# A minibinder against a CMP/dCMP-type deaminase domain

## The starting design

The starting design was a 70-residue minibinder modelled against a CMP/dCMP-type deaminase domain-containing protein from Candidatus Collierbacteria. All structures and binding changes described here were computed, not measured.

Target sequence: MPILLELADRLREARVFSYAPVTDYHVGASILAVSGRICDGANIEIVTLSETGHAEEMAAKSLVMAGEIQLSGRRFIKAVAVCSEGKTAPCGRCRQILEEFCDNCLVIKVDLEENILRISSLERLLPDAFGPSTLGID

Starting binder: SNAMPYAIADDLVRSFLDEGYTSRYYKEPDGTEVDVLRKPGEETIIIMVRPSEDGPPGEVEVVVRFIPPN

Co-folded model of the target and the binder:
């Protein structure tokens, strides 16, 4: 079984640990590092929803806590799988976190109700025009 | 360039063929490429390469759907 399909299976298992008493909206995620290590995450919703923990964020932080940056460098994300029940894309905060740790990685959006996987790449709108190297700090 | 989605789809199709699935390929009028993979007693797998719903114009995505057996 290709590793990308394994990520989809893992996020289903991780979703079981989701805590969402207010919205009853449960999300799982799984991230593959360039080293081959995989960490999972689930959302943790609290009463003040602005403080809710996201599944993708948990998975990325778990890889950081496992020492992945020291092993592989800052751009350690190779692929991320996340639930996309309905049409919801990763929120802006999660996208920013993923862009911090990936150069050009795969995104697998898993619709658990329809049993559909959508696989694409995370590309920046202006990948070579904006960034530290394009600021012209001379 | 969209070479990566086509390479992913090819790898997936080959993986299922290696597991004893059979494949039927066709192309939809909108350019979507479809592989239907079947194996007796197993879920039918549909692998598509089609225009991305959320990406920039011209970007394609790989869609994988699992259909329960009859």
């Amino acid at each position: 079984m290709p590793i990308l399909l394994e990520l989809a299976d893992r996020l289903r298992e991780a979703r079981v640990f989701s805590y969402a008493p207010v919205t009853d909206y449960h999300v799982g995620a799984s991230i593959l590092a360039v080293s081959g290590r995989i960490c999972d995450g689930a959302n943790i919703e609290i009463v003040t929803l602005s403080e809710t923990g996201h599944a993708e964020e948990m998975a990325a932080k778990s890889l950081v806590m496992a020492g992945e940056i020291q092993l592989s460098g800052r751009r350690f994300i190779k692929a991320v799988a996340v639930c996309s029940e309905g049409k919801t894309a990763p929120c802006g905060r999660c996208r920013q976190i993923l862009e911090e740790f990936c150069d050009n990685c795969l995104v697998i959006k898993v619709d658990l109700e329809e049993n559909i996987l959508r696989i694409s790449s995370l590309e920046r709108l202006l990948p070579d025009a904006f960034g530290p190297s394009t600021l012209g700090i001379d | 360039s969209n070479a990566m989605p086509y390479a992913i789809a090819d790898d997936l199709v080959r993986s299922f063929l290696d597991e004893g699935y059979t494949s039927r390929y066709y192309k939809e009028p909108d350019g979507t490429e479809v592989d239907v993979l079947r194996k007796p007693g197993e879920e039918t797998i549909i692998i598509m390469v089609r225009p991305s719903e959320d990406g920039p114009p011209g970007e394609v995505e790989v869609v994988v759907r699992f259909i329960p057996p009859n």

The binder's fourth strand paired with a target strand, with Val62, Val64 and Phe66 making backbone hydrogen bonds to target Ile119, Leu117 and Asn115, respectively. Ile8, in the binder's helix, rested on target Leu106 and Ile119. Salt bridges joined binder Glu53 and Glu61 to target Arg118, binder Asp54 to target Lys109, and binder Arg65 to target Glu114.

## The sheet and the helix

Replacing valine 36 with isoleucine had no effect on predicted binding and was not kept. Neither side chain, on the binder's second strand, made steady contact with the target.

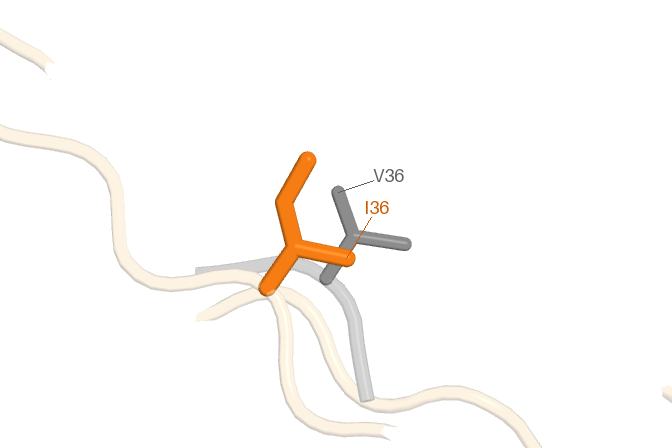
Valine 36 to isoleucine, with the old side chain gray and the new one orange; target residues, blue in the close-ups, are too distant to appear here. Dashes in these pictures mark polar contacts in a single prediction; the discussion ignores those that don't recur across predictions.

With serine 15 to glycine and valine 62 to tryptophan, the modelled interaction lost strength against the starting design. The variant could not be placed reliably. Tryptophan may have crowded the strand pairing where Val62 had lain against target Ile119, or glycine may have loosened the helix.

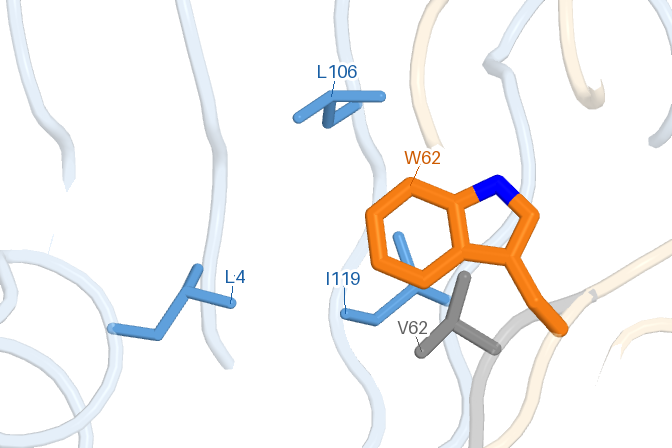
Valine 62 to tryptophan, with target Leu4, Leu106 and Ile119.

Next to the starting design, the leucine 12 to tyrosine variant was predicted to bind worse. Leu12, in the helix, had only grazed target Ile119, and the variant found no dependable position. Burying a hydroxyl group among hydrophobic residues may have been costly.

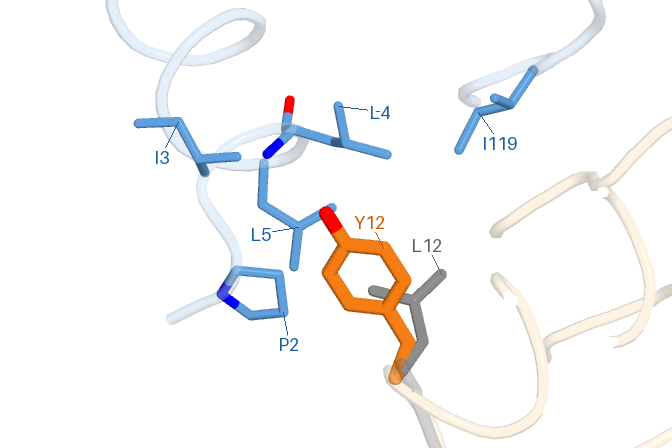
Leucine 12 to tyrosine, laid onto the earlier pose, with target Pro2, Ile3, Leu4, Leu5 and Ile119.

## The pairing strand

For the phenylalanine 66 to leucine variant, the predicted affinity improved. Leucine preserved the packing on target Leu5, Asn115 and Leu117 and the backbone bond to Asn115. Binder Glu19, Ile45 and Val64 also gained contact with target Pro2, Leu5 and Leu4, respectively, suggesting that the smaller side chain let the surfaces settle together. This became the best design so far.

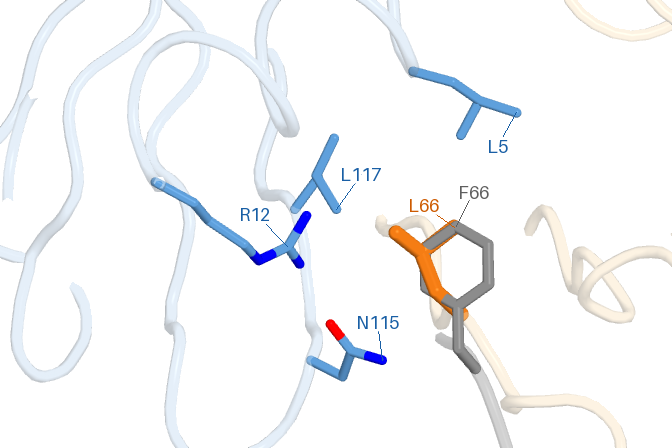
Phenylalanine 66 to leucine, with target Leu5, Arg12, Asn115 and Leu117.

Valine 63 to tryptophan was binding-neutral in the prediction. The large ring lay against target Ile116 and Arg118, which valine had scarcely reached, but binder Glu19 and Ile45 lost their packing. Gains and losses may have cancelled, and valine stayed.

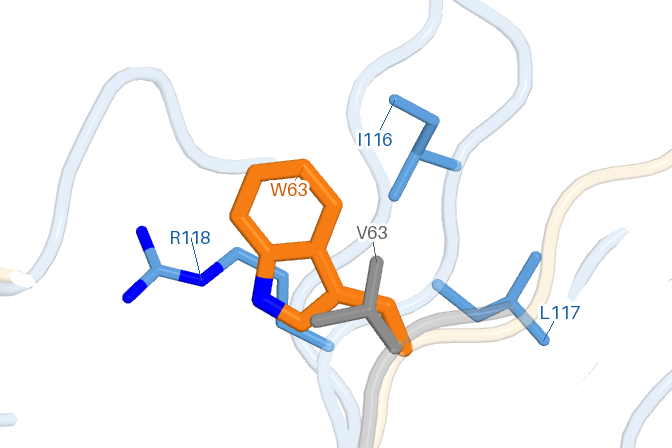
Valine 63 to tryptophan, with target Ile116, Leu117 and Arg118.

With glutamate 59 to alanine and arginine 65 to glutamate, computed binding went down. The binder's loop lost Glu59's salt bridge and Val60's backbone hydrogen bond, both to target Arg124. Glu65 still touched target Ile116 but put a negative charge near target Glu114, a plausible source of repulsion. The two effects could not be separated.

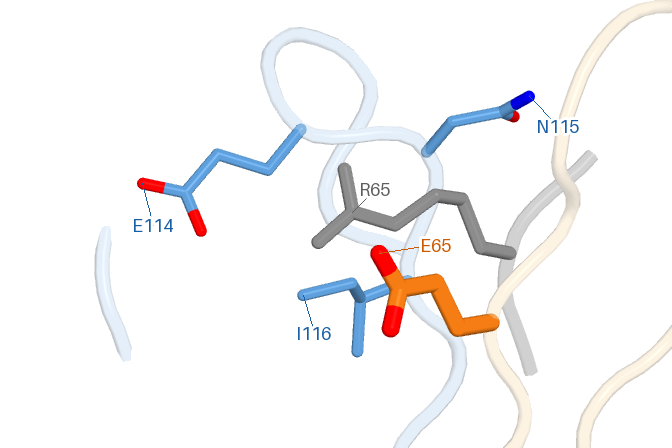
Arginine 65 to glutamate, with target Glu114, Asn115 and Ile116.

Arginine 65 to glutamate together with leucine 66 to phenylalanine weakened predicted binding. The binder shifted, and position 66 lost target Leu5 and its backbone bond to Asn115. The starting salt bridges from binder Glu53 and Asp54 returned, but the packing by Glu19 and Ile45 disappeared, consistent with the earlier preference for leucine.

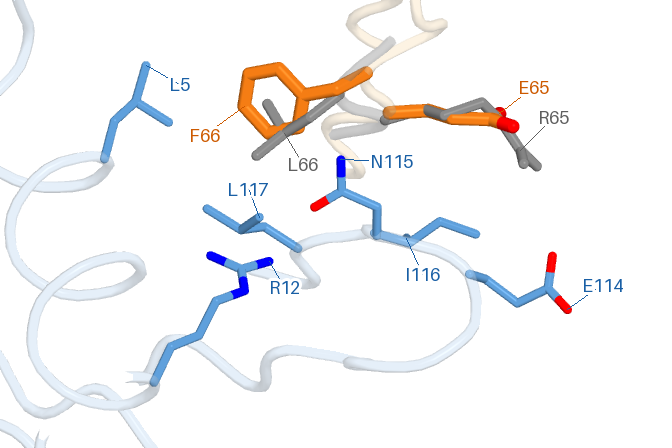
Leucine 66 to phenylalanine and arginine 65 to glutamate, with target Leu5, Arg12, Glu114, Asn115, Ile116 and Leu117.

## Contacts with the target's two ends

The variant carrying serine 15 to phenylalanine and glutamate 19 to methionine lost predicted strength against the best design so far. Phe15 reached from the helix onto target Met1 and Pro2, but Met19 lacked glutamate's hydrogen bond to the Met1 backbone and its packing on Pro2. The binder moved and lost its polar links to target Arg124, perhaps outweighing the new packing.

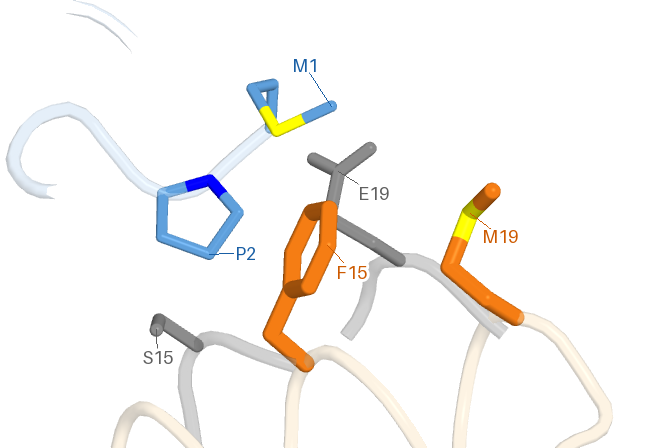
Serine 15 to phenylalanine and glutamate 19 to methionine, with target Met1 and Pro2.

With proline 5 to tyrosine and arginine 65 to tyrosine, the binder was expected to bind worse. Position 5 traded target Arg124 for Ser120, and in the shifted pose binder Glu59 also stopped packing on Arg124. Tyr65 kept contact with target Ile116 but offered no positive charge near Glu114. Either replacement could have been responsible.

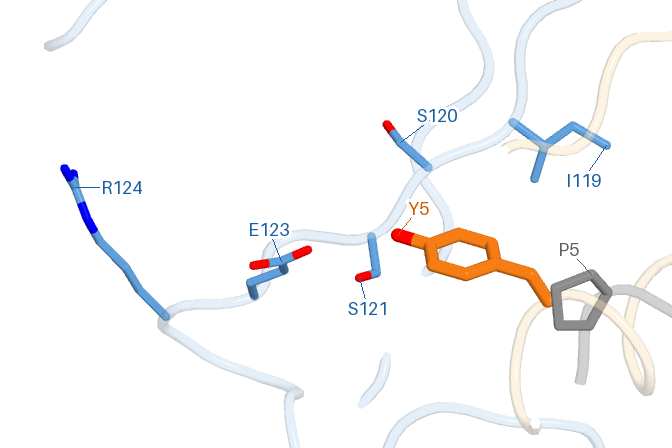
Proline 5 to tyrosine, with target Ile119, Ser120, Ser121, Glu123 and Arg124.

For glutamate 19 to glutamine combined with valine 60 to alanine, the modelled affinity declined. Gln19 only brushed target Met1 and Pro2, and Ala60 lost the backbone bond to target Arg124. Alanine has the same backbone atoms as valine, so that loss probably reflected the binder's movement, which also cost packing on target Leu4, Leu5 and Leu117.

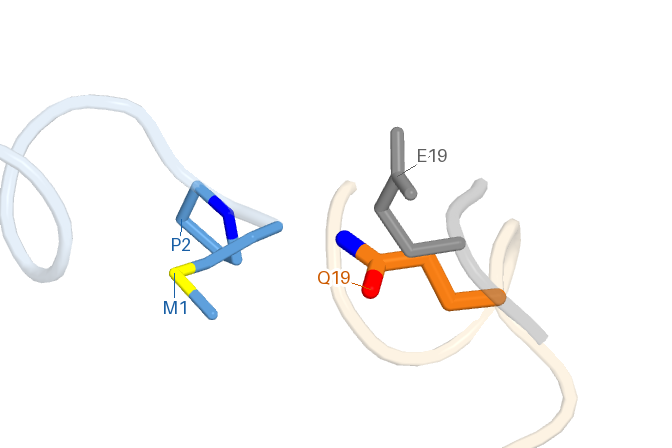
Glutamate 19 to glutamine, with target Met1 and Pro2.

Serine 15 to phenylalanine with phenylalanine 16 to methionine was a large predicted loss for binding. Phe15 again covered target Met1 and Pro2, but Met16 abandoned the contacts Phe16 had made with target Pro2 and Leu5. The binder shifted, and its Glu19 and Ile45 came away too. An aromatic ring at 15 seemed no substitute for one at 16.

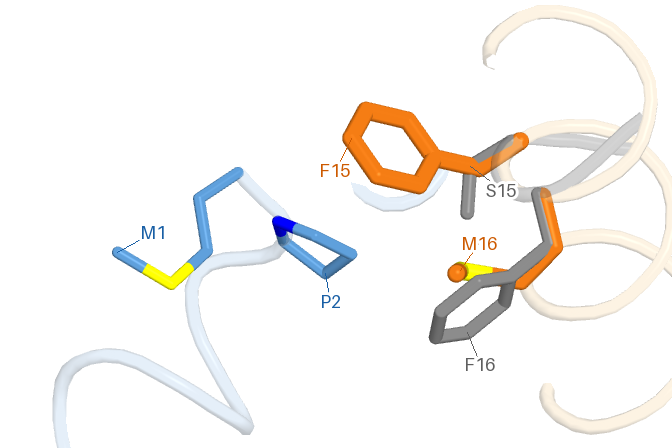
Phenylalanine 16 to methionine and serine 15 to phenylalanine, with the old binder laid onto the new pose beside target Met1 and Pro2.

With methionine 4 to tyrosine, predicted binding went down. Both side chains, at the start of the helix, touched target Ser121. However, the pose changed, breaking binder Val60's bond to target Arg124 and the packing by Ile45 and Val64. The stiffer ring may have fitted less easily than flexible methionine.

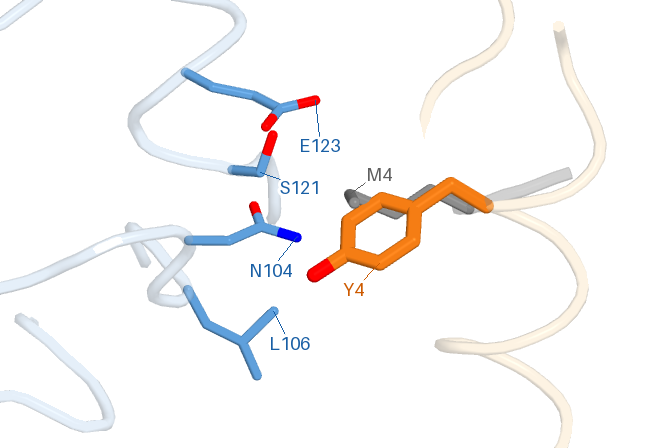
Methionine 4 to tyrosine, with target Asn104, Leu106, Ser121 and Glu123.

Glutamate 59 to arginine plus proline 68 to glycine weakened computed binding. The reversed charge switched position 59's salt bridge from target Arg124 to Glu123, while Gly68 gave up a faint contact with target Asn115. The binder moved and lost Val60's bond to Arg124 along with packing on target Pro2 and Leu5, which the new bridge apparently did not offset.

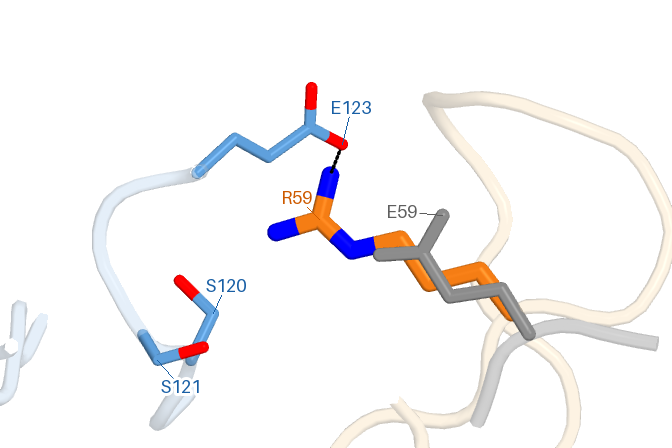
Glutamate 59 to arginine, with the old binder laid onto the new pose beside target Ser120, Ser121 and Glu123.

## The helix face and the charged patch

With proline 5 to phenylalanine and leucine 12 to phenylalanine, the modelled interaction gained strength over the best design so far. Phe12 spread across target Met1, Leu4, Leu5 and Ile119, where Leu12 had packed only on Leu4. Phe5 kept target Arg124 and added Ser120. As the pose shifted, binder Asn2 bonded to Arg124 and Asp11 to the Met1 backbone, while Glu19 let go and Phe16 left target Pro2.

Filling the hydrophobic patch was a likely benefit, though neither replacement was tested alone. Tyrosine at these positions had fared worse in other sequence contexts, hinting that its hydroxyl was unwelcome. Both phenylalanines were carried forward.

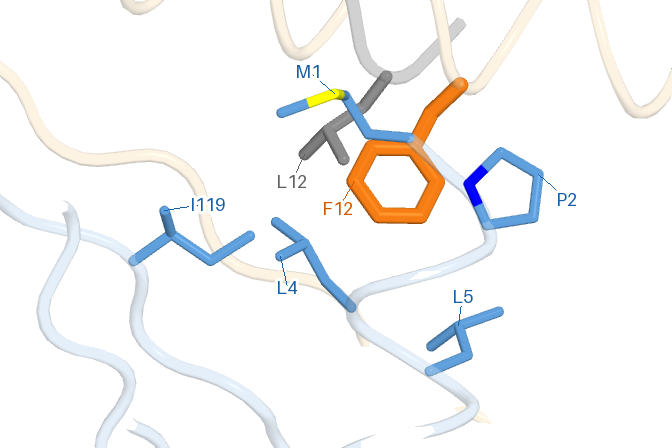
Leucine 12 to phenylalanine, with target Met1, Pro2, Leu4, Leu5 and Ile119.

Next to that design, the variant with glutamate 59 to alanine and glutamate 61 to leucine was predicted to bind better. Salt bridges to target Arg124 and Arg118 gave way to packing on those same arginines, whose long stems can accept nonpolar partners. The binder's loop gained contacts from Asp54 to target Leu125 and from Gly55 to the Arg124 backbone. Target Arg118 lost its bridge to binder Glu53 but also its like-charged neighbour, binder Arg50.

Exposed salt bridges often contribute little because water competes for the charges, which may explain the result. The pair was kept. Its success also cast suspicion on Glu65 in the earlier trial containing Ala59.

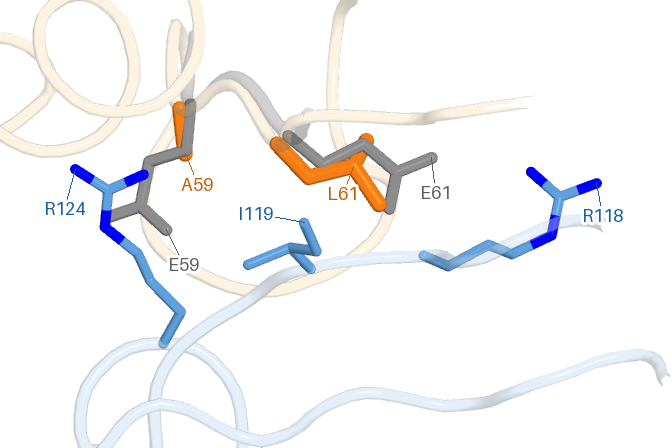
Glutamate 61 to leucine and glutamate 59 to alanine, with target Arg118, Ile119 and Arg124.

## Around target Met1 and Leu106

For aspartate 11 to tyrosine with proline 68 to isoleucine, the predicted affinity declined sharply. Tyr11 grazed target Lys78 instead of Met1, and position 68 still hardly reached target Asn115. Binder Met4, Phe12 and Ser15 lost packing on target Leu106, Leu5 and Pro2, respectively, although Glu19 and Leu66 regained some. The helix may have been disturbed, but the contacts did not explain so large a drop.

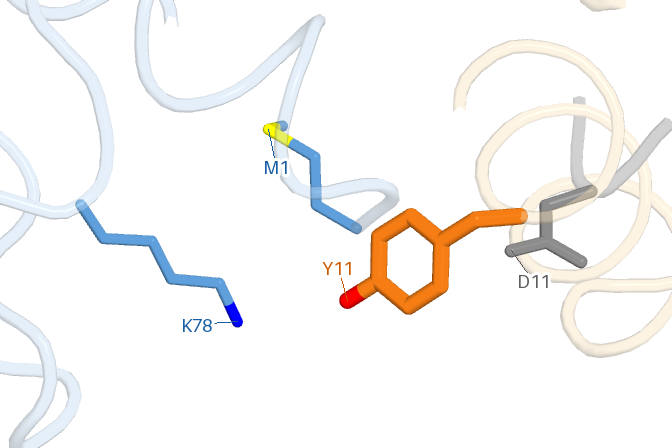
Aspartate 11 to tyrosine, with target Met1 and Lys78.

Isoleucine 8 to tryptophan was a large loss for modelled binding. Ile8 had sat against target Leu106, and the variant had no reliable placement. The bulky ring probably could not fit between helix and target.

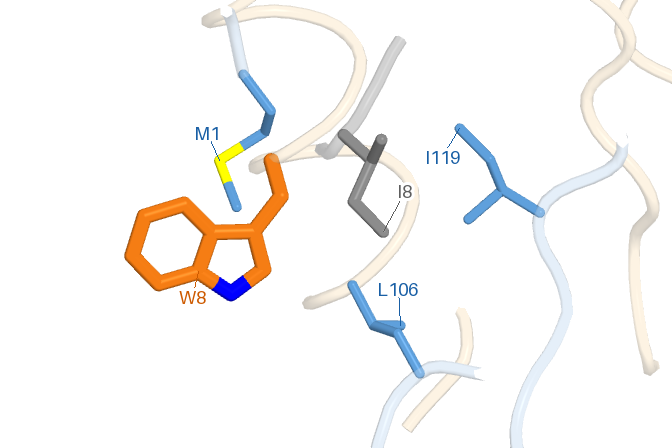
Isoleucine 8 to tryptophan, laid onto the earlier pose, with target Met1, Leu106 and Ile119.

With isoleucine 8 to methionine and valine 62 to isoleucine, predicted binding fell steeply. Both residues kept their target partners, Leu106 and Ile119, but binder Met4 lost Leu106 and Phe12 lost target Leu5 and Ile119. Even modest changes of shape here may have unseated neighbouring side chains.

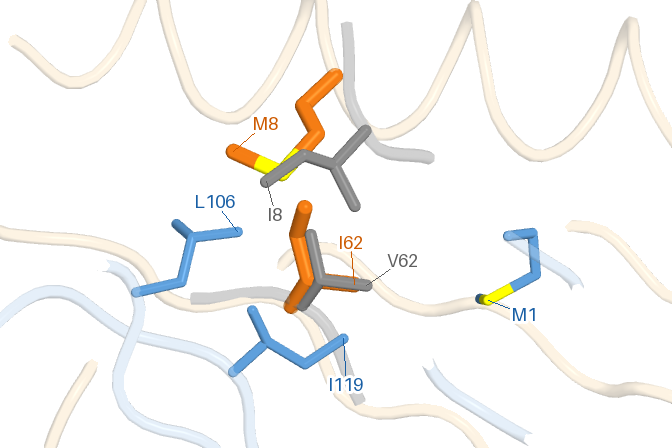
Valine 62 to isoleucine and isoleucine 8 to methionine, with target Met1, Leu106 and Ile119.

## The resulting design

The best design overall combined phenylalanine 66 to leucine, proline 5 to phenylalanine, leucine 12 to phenylalanine, glutamate 59 to alanine and glutamate 61 to leucine. It was predicted to bind far better than the start, with a confidently modelled interface.

Final binder: SNAMFYAIADDFVRSFLDEGYTSRYYKEPDGTEVDVLRKPGEETIIIMVRPSEDGPPGAVLVVVRLIPPN

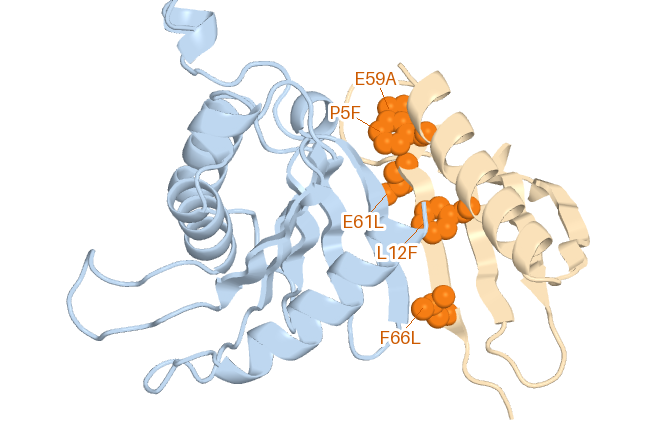
The final complex, with the target pale blue, the binder pale orange and side chains that differ from the start as orange spheres.

## What the target wants

The predictions favored a binder strand paired with target Asn115, Leu117 and Ile119 through Leu66, Val64 and Val62, with leucine preferred over phenylalanine at 66. Beside it, they favored a hydrophobic helix face, with Phe12 and Phe16 over the target's N-terminal residues, Met4 and Ile8 on target Leu106, and Phe5 against target Ser120 and Arg124. Nonpolar Ala59 and Leu61 together suited the target's arginines, supported by loop backbone bonds to Arg124. Arg65 complemented target Glu114, and every variant that replaced it did worse.

The predictions disfavored tryptophan at binder position 8 and tyrosine at 4 or 12. Variants that enlarged Val62, removed Phe16 or put phenylalanine at 15 also lost ground, though always alongside another replacement. Extra contact at one position was worth little when it came at the expense of the surrounding fit.